Mutations in a minibinder against the helicase domain of DeaD

The binder covers a mostly helical, largely nonpolar surface on the ATP-binding domain of DeaD, an ATP-dependent RNA helicase from Mycobacterium tuberculosis. All structures and outcomes here are computed, not measured, so the effects on binding may be mistaken.

Target sequence: IPALMAGSDVVGLAQTGTGKTAAFAIPMLSKIDITSKVPQALVLVPTRELALQVAEAFGRYGAYLSQLNVLPIYGGSSYAVQLAGLRRGAQVVVGTPGRMIDHLERATLDLSRVDFLVLDEADEMLTMGFADDVERILSETPEYKQVALFSATMPPAIRKLSAKYLHDPFEV

Starting binder, 63 residues: QSFFEKQYEALKKQYEDLAKKLEEAKKNGDDDDDDEEIKRLKAKMEHTKNLMEIAKQIILEEQ

This is the structural model for those sequences.
């Protein structure tokens, strides 16, 4: 936990719970430039429901950070609404892999300034078939970035992902 | 000490370090409010203070 504040990559065997977003929120928000409305932090989650839950948690923090814009990106909803949000600008983007790929392919989402990335419920994202999408999204972010990976289980595929994209991670 | 209390203490240390850097910038003749380094340090301190408030709220919600 202090490792996240110190800038280390983290692998966490995290249970679902009310404190999960809070665990990475402060370190993530401490790393962004709040005055710049371009994506600088990315949270990948397996479902629309979790994306909305995470975005809502960040919205509550907005009571103390009036310049913070958080944008949920997920399938099954209006592309035009999400595009409007991207045009207004957001520092934190939270979403599901499939819809993020859609925005990347249309060049409506630019991840080149992302310097903090969270994979939440990583095992579930692989179970749902998002492995290639997650890899593609990671490839669109800068090589030098802070990564936190949270997963309830550590199957070989998650261990491979961690070894490939996390640098000397602190395990919690 | 809880994990969120450790986050708060880390933010507090960052705030204190920024305050020291601000005082040193002022001593070195950069005490003009329009100085870019002084503006940068003040903005970082304000952001860090706001994050400390968020951390306090998270700690209170856990009690």

The binder's first helix lies over target I1, P2, M5, A22, A23, I26 and P27. Its second helix reaches across to target L29, S30, I34, Y61, Y64 and L65. Residues belong to the binder unless marked as the target's. Each mutant is built on and compared with the template, the best design so far, which is initially the starting binder.

Mutant 1. Q7E+Q57R. Q7 hydrogen-bonds to the backbone of target A23 and rests on target P27, while Q57 lies against target Y64 and hydrogen-bonds to it. Predicted binding is essentially unchanged, and the template stays. E7 bonds to the backbone of target I1 instead and touches target M5, I26 and P27. R57 keeps both interactions with the tyrosine, so the mutant seems to trade one set of polar contacts for a comparable one.

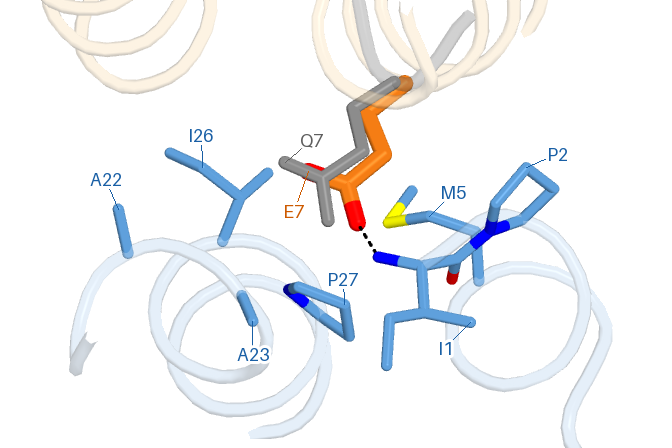
Q7E near target I1, M5, A23, I26 and P27, with the old side chain gray, the new one orange and target residues blue. These views use one predicted model apiece and draw its polar contacts as dashes; the discussion ignores those that don't recur across predictions.

Mutant 2. H47Y+L51S+Q57Y. H47 hydrogen-bonds to the backbone of target L29 and touches target I34 and L65. L51 covers target L29 and S30, and Q57 meets target Y64. The mutant ranks far worse, with no reliable placement on the target. Serine probably leaves a nonpolar patch uncovered, and tyrosine may be unable to copy the histidine's bond, but the effects cannot be separated.

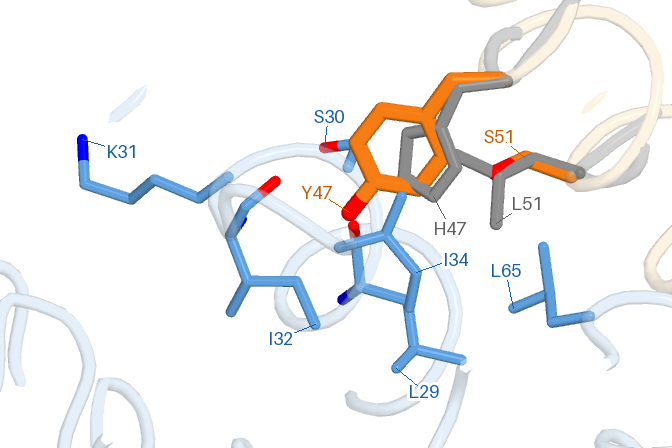
H47Y and L51S, overlaid on the template's pose, near target L29, S30, I34 and L65.

Mutant 3. L51I+Q57D. L51 sits on target L29 and S30, and Q57 on target Y64. Predicted binding is improved, and this becomes the template. I51 keeps the leucine's contacts and adds target L65, while the shorter D57 still touches and hydrogen-bonds to the tyrosine. Isoleucine's branching may fit this nonpolar patch better, and aspartate may hold its bond with less flexibility to lose. Either could supply the gain.

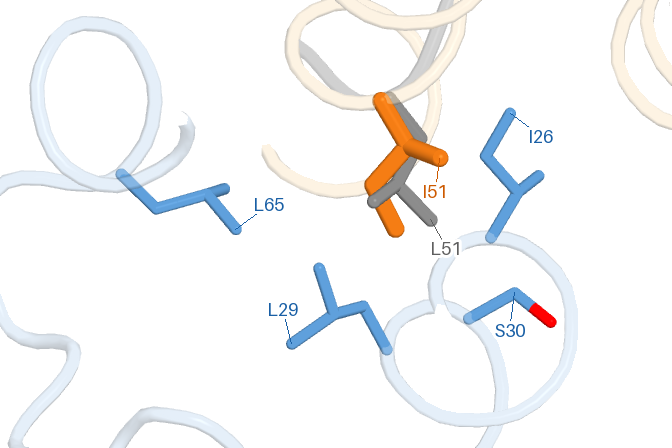
L51I among target I26, L29, S30 and L65.

Mutant 4. L11I+N50Y. L11 contacts target M5 and I26. N50 hydrogen-bonds to the backbone of target Y64 and lies against target Y64 and L65. The result is a large predicted loss, and the complex has no dependable pose. A tyrosine is probably too long to make the asparagine's close backbone bond, though the altered branching at 11 may also contribute.

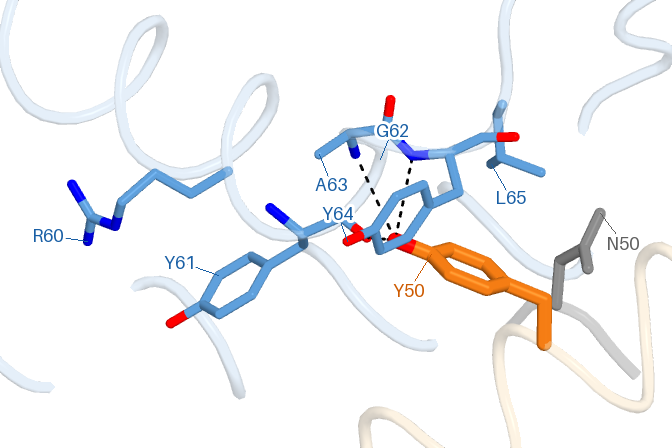
N50Y beside target Y61, Y64 and L65.

Mutant 5. Q7S+E53D. In the template, Q7 touches target M5 and I26 and bonds to the backbone of target A23, while E53 leans on target Y64. The calculation disfavors the pair. D53 still reaches the tyrosine, but S7 only grazes the methionine and isoleucine. F4 also loses target A23, and L11 loses target I26. Serine looks too small to fill this spot.

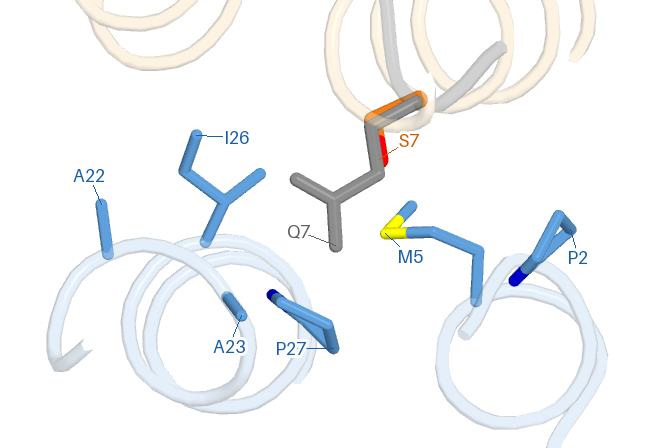
Q7S near target M5, A23 and I26.

Mutant 6. F4L+L11F. F4 covers target A22 and A23, and L11 covers target M5 and I26. This is a much poorer predicted binder. L4 makes only faint contact with target A22 and I26. F11 keeps its partners and adds target S30, while H47 shifts from target I34 toward target S30. The small alanines probably suit a broad ring at 4, and extra bulk at 11 may displace the binder.

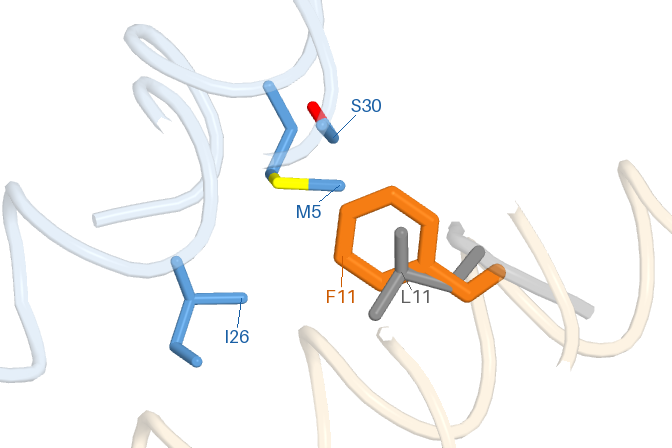
L11F with target M5, I26 and S30.

Mutant 7. Q14F+I54F. Q14 merely brushes target M5 and S30, whereas I54 nestles among target Y61, Y64 and L65. Predicted binding is sharply reduced, and no trustworthy pose emerges. A phenyl ring may not fit where isoleucine is already closely surrounded, although F14 could share the blame.

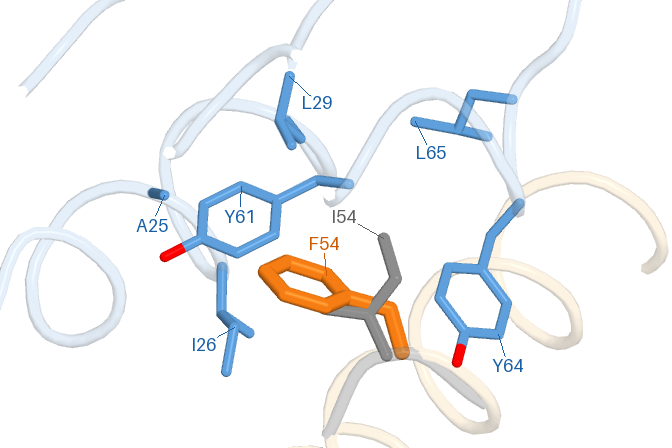
I54F among target I26, L29, Y61, Y64 and L65.

Mutant 8. L11F+H47W. L11 lies on target M5 and I26, and H47 bonds to the backbone of target L29 beside target I34 and L65. The pair is strongly disfavored by the calculation, which leaves the binder's position uncertain. Enlarging a contact residue on each helix may stop them from settling onto the surface. Both mutants carrying L11F now show large predicted losses.

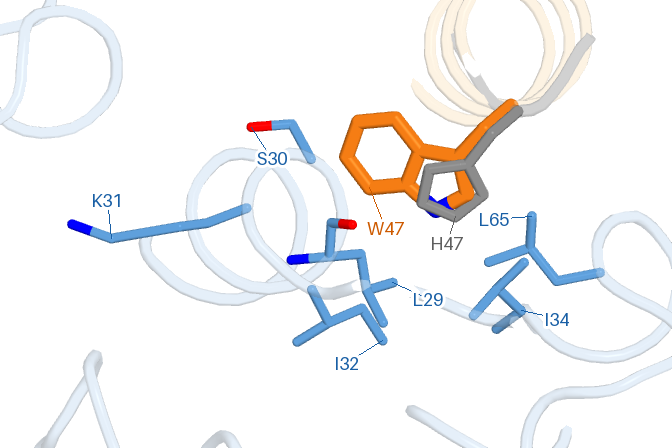
H47W, overlaid on the template's pose, near target L29, I32, I34 and L65.

Mutant 9. Q14E+N50Y. Q14 has only marginal contact with target M5 and S30, while N50 bonds to the backbone of target Y64. The mutant ranks far below the template and has no convincing pose. N50Y gives the same result here as with a different partner in mutant 4, which makes it the likelier cause.

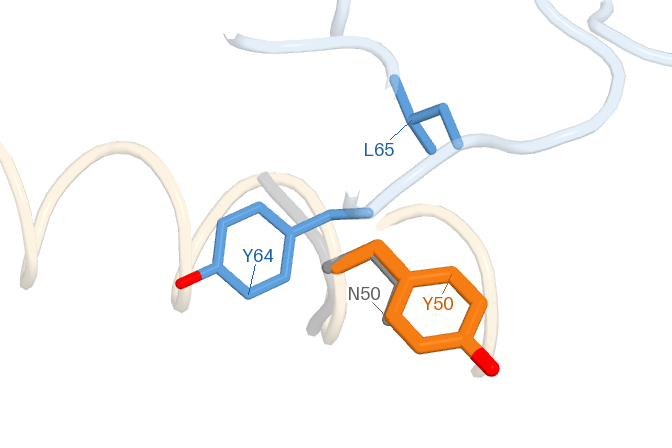
N50Y next to target Y64 and L65.

Mutant 10. F4K+H47N. F4 rests on target A22 and A23, and H47 combines a bond to the backbone of target L29 with contact to target I34 and L65. A large predicted loss follows, with no reliable docking. Lysine puts a charge where a ring covered nonpolar surface. Asparagine can donate a hydrogen bond but may lack the histidine's reach and flat face.

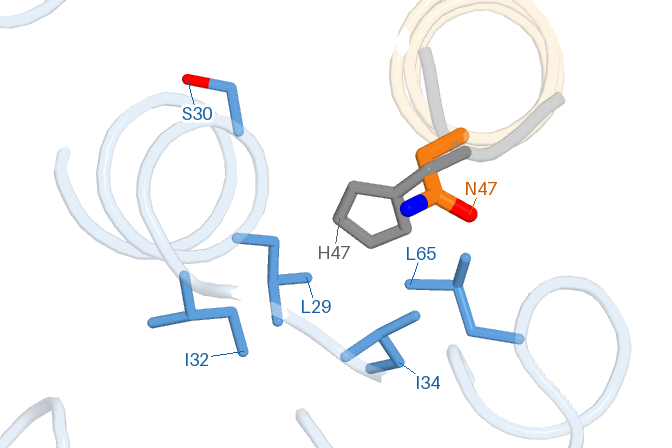
H47N near target L29, I34 and L65.

Mutant 11. F3Q+I51L. F3 now touches target A23, and I51 touches target L29, S30 and L65. The mutant ranks about level with the template, which is retained. Q3 moves to target I1. L51 gives up target L65, but I54 regains target I26 and Q7 regains target P27. These exchanges may balance out, and neither old side chain appears indispensable.

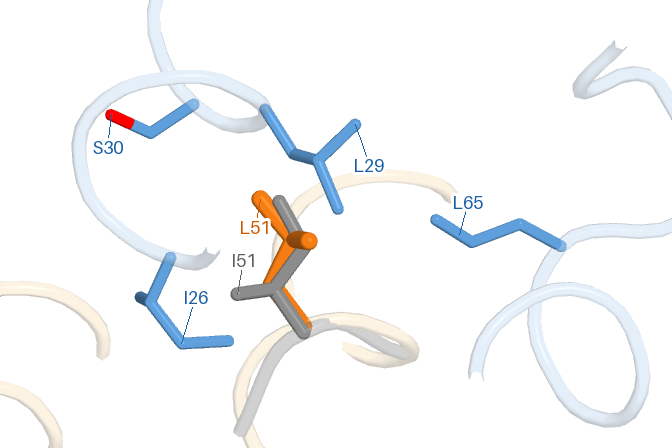
I51L with target I26, L29, S30 and L65.

Mutant 12. I51L+D57E. I51 spans target L29, S30 and L65, and D57 both touches and hydrogen-bonds to target Y64. Predicted binding is reduced. L51 again misses target L65, and E57 keeps the bond but no longer lies against the tyrosine. Since I51L is tolerated in mutant 11, the longer acid is the likelier cause, unless F3Q masked a cost there.

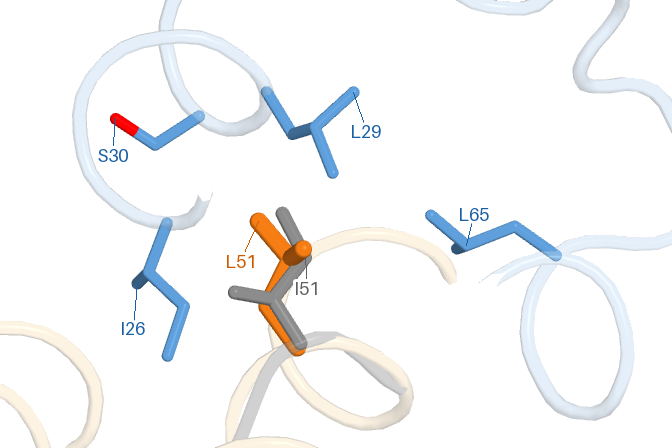
I51L beside target L29, S30 and L65.

Mutant 13. F3V+Q7W. F3 contacts target A23, and Q7 bonds to that residue's backbone while touching target M5 and I26. The mutant ranks worse. V3 moves to target I1 and P2, and W7 spreads over target I1, M5, A23, I26 and P27 without the bond. Meanwhile F4 loses target A23, A10 loses target M5 and L11 loses target I26. The indole may prop the first helix away from the surface at its neighbors' expense.

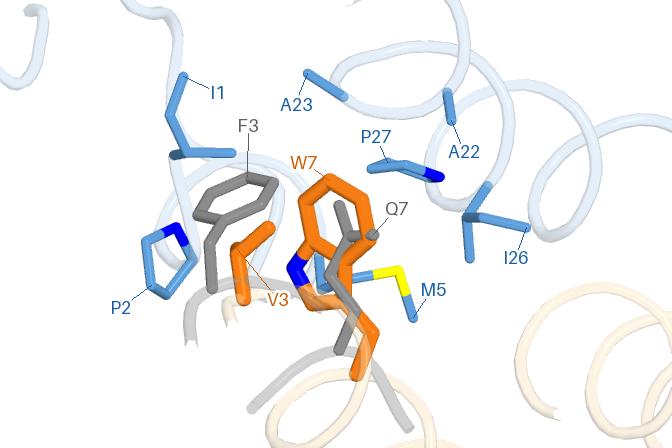
Q7W and F3V near target I1, P2, M5, A23, I26 and P27.

Mutant 14. Q7W+N50W. Q7 and N50 hydrogen-bond to the backbone of target A23 and Y64, respectively. Predicted binding falls steeply, and the pose becomes unreliable. W7 still allowed a defined complex in mutant 13, so suspicion falls on W50, another large aromatic in place of the compact asparagine.

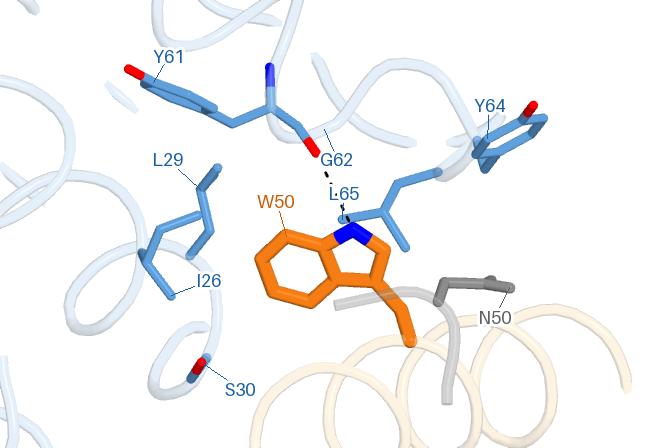
N50W near target L29, Y61, Y64 and L65.

Mutant 15. F4Y+Q14L. F4 lies over target A22 and A23, and Q14 skims target M5 and S30. The mutant is a poorer predicted binder. Y4 keeps only target A22, L14 finds no lasting partner, and Q7 loses target M5. The added hydroxyl may shift the ring off the alanines, while leucine offers no polar group to the target's serine.

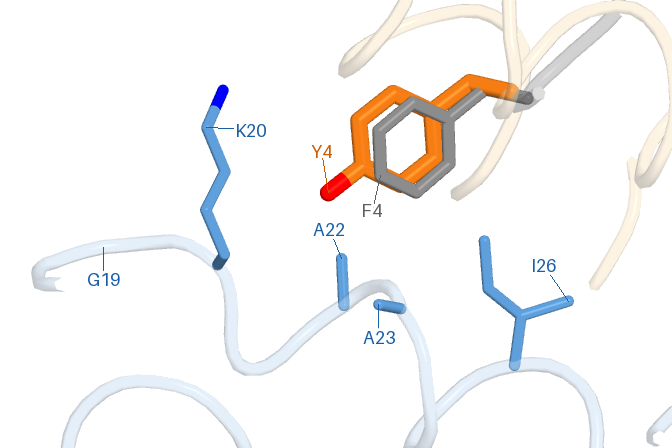
F4Y near target K20, A22, A23 and I26.

Mutant 16. F3Y+A43I. F3 touches target A23, and A43 makes no consistent contact. The calculation favors this mutant, and it becomes the template. Y3 touches target P2 and A23 and hydrogen-bonds to the alanine's backbone, while I43 reaches target T35. Q7 also picks up target P27, and I51 picks up target I26. Both mutations plausibly help by extending the interface at opposite ends, but their shares are unknown.

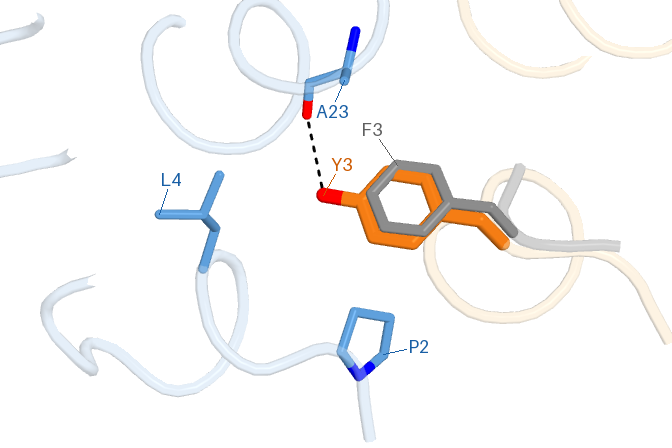
F3Y with target P2, L4 and A23.

Mutant 17. L11E+Q14S. L11 contacts target M5 and I26, and Q14 lightly touches target M5 and S30. The outcome is a predicted loss. E11 keeps target M5 and hydrogen-bonds to target S30 but leaves target I26. S14 has no stable contact, and I51 loses target S30. The new bond probably does not repay placing a charge beside nonpolar residues.

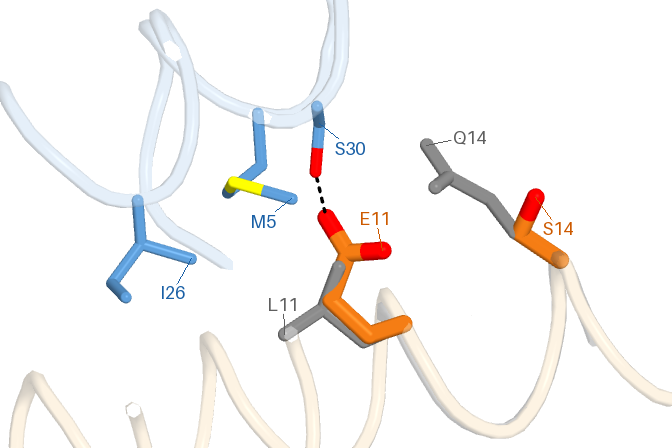
L11E and Q14S near target M5, I26 and S30.

Mutant 18. Q7V+Q14K+E53H. Q7 now touches target P2, M5, I26 and P27 and bonds to the backbone of target A23. Q14 grazes target M5 and S30, and E53 rests on target Y64. The mutant ranks better and takes over as the template. V7 gives up the bond but keeps target P2, M5 and I26, a nonpolar setting that suits valine. K14 hydrogen-bonds to both the side chain and backbone of target S30, and H53 stays on the tyrosine. Lysine's reach is a plausible source of the gain, though no mutation here is tested alone.

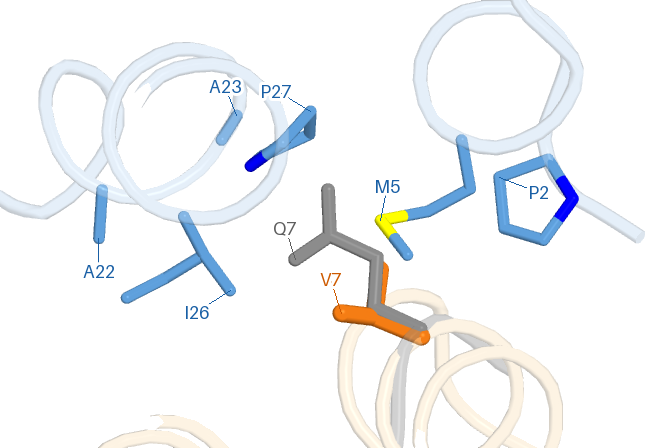
Q7V among target P2, M5, A23, I26 and P27.

Mutant 18 is the best design overall. It carries F3Y+Q7V+Q14K+A43I+L51I+E53H+Q57D, ranks far better than the starting binder and has a confidently predicted interface.

Final binder: QSYFEKVYEALKKKYEDLAKKLEEAKKNGDDDDDDEEIKRLKIKMEHTKNIMHIAKDIILEEQ

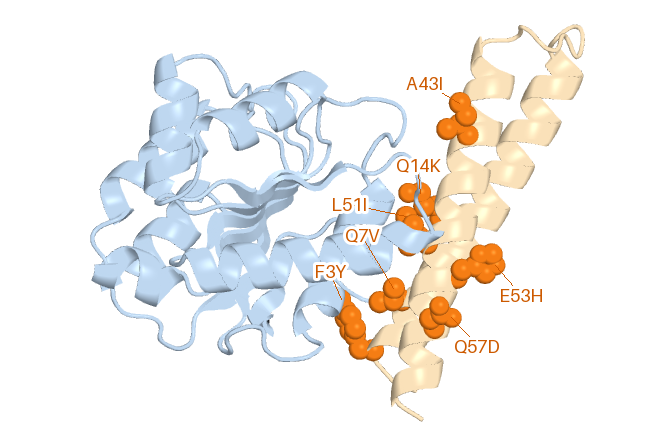
The final complex, with the target pale blue, the binder pale orange and side chains that differ from the start as orange spheres.

The predictions favor closely fitted nonpolar side chains on this target, supported by hydrogen bonds to its exposed backbone. Mutations always come in combination, so each preference is an inference. The core appears to rest on phenylalanine at 4 over target A22 and A23, leucine at 11 on target M5, isoleucine or leucine at 51 over target L29 and S30, and isoleucine at 54 among target I26, Y61, Y64 and L65. Compact polar side chains, H47 and N50, bond to the backbone of target L29 and Y64, and every mutant that replaces either shows a large predicted loss.

The surrounding positions allow more change. The calculation favors designs with tyrosine at 3 bonding to target A23, a medium side chain such as valine at 7, a long hydrogen-bond donor at 14 for target S30, and isoleucine at 43 against target T35. Histidine at 53 and aspartate at 57 suit target Y64. The predictions argue against larger aromatics at 7, 11, 47, 50 and 54, serine at 7 or 51, and charges at 4 or 11.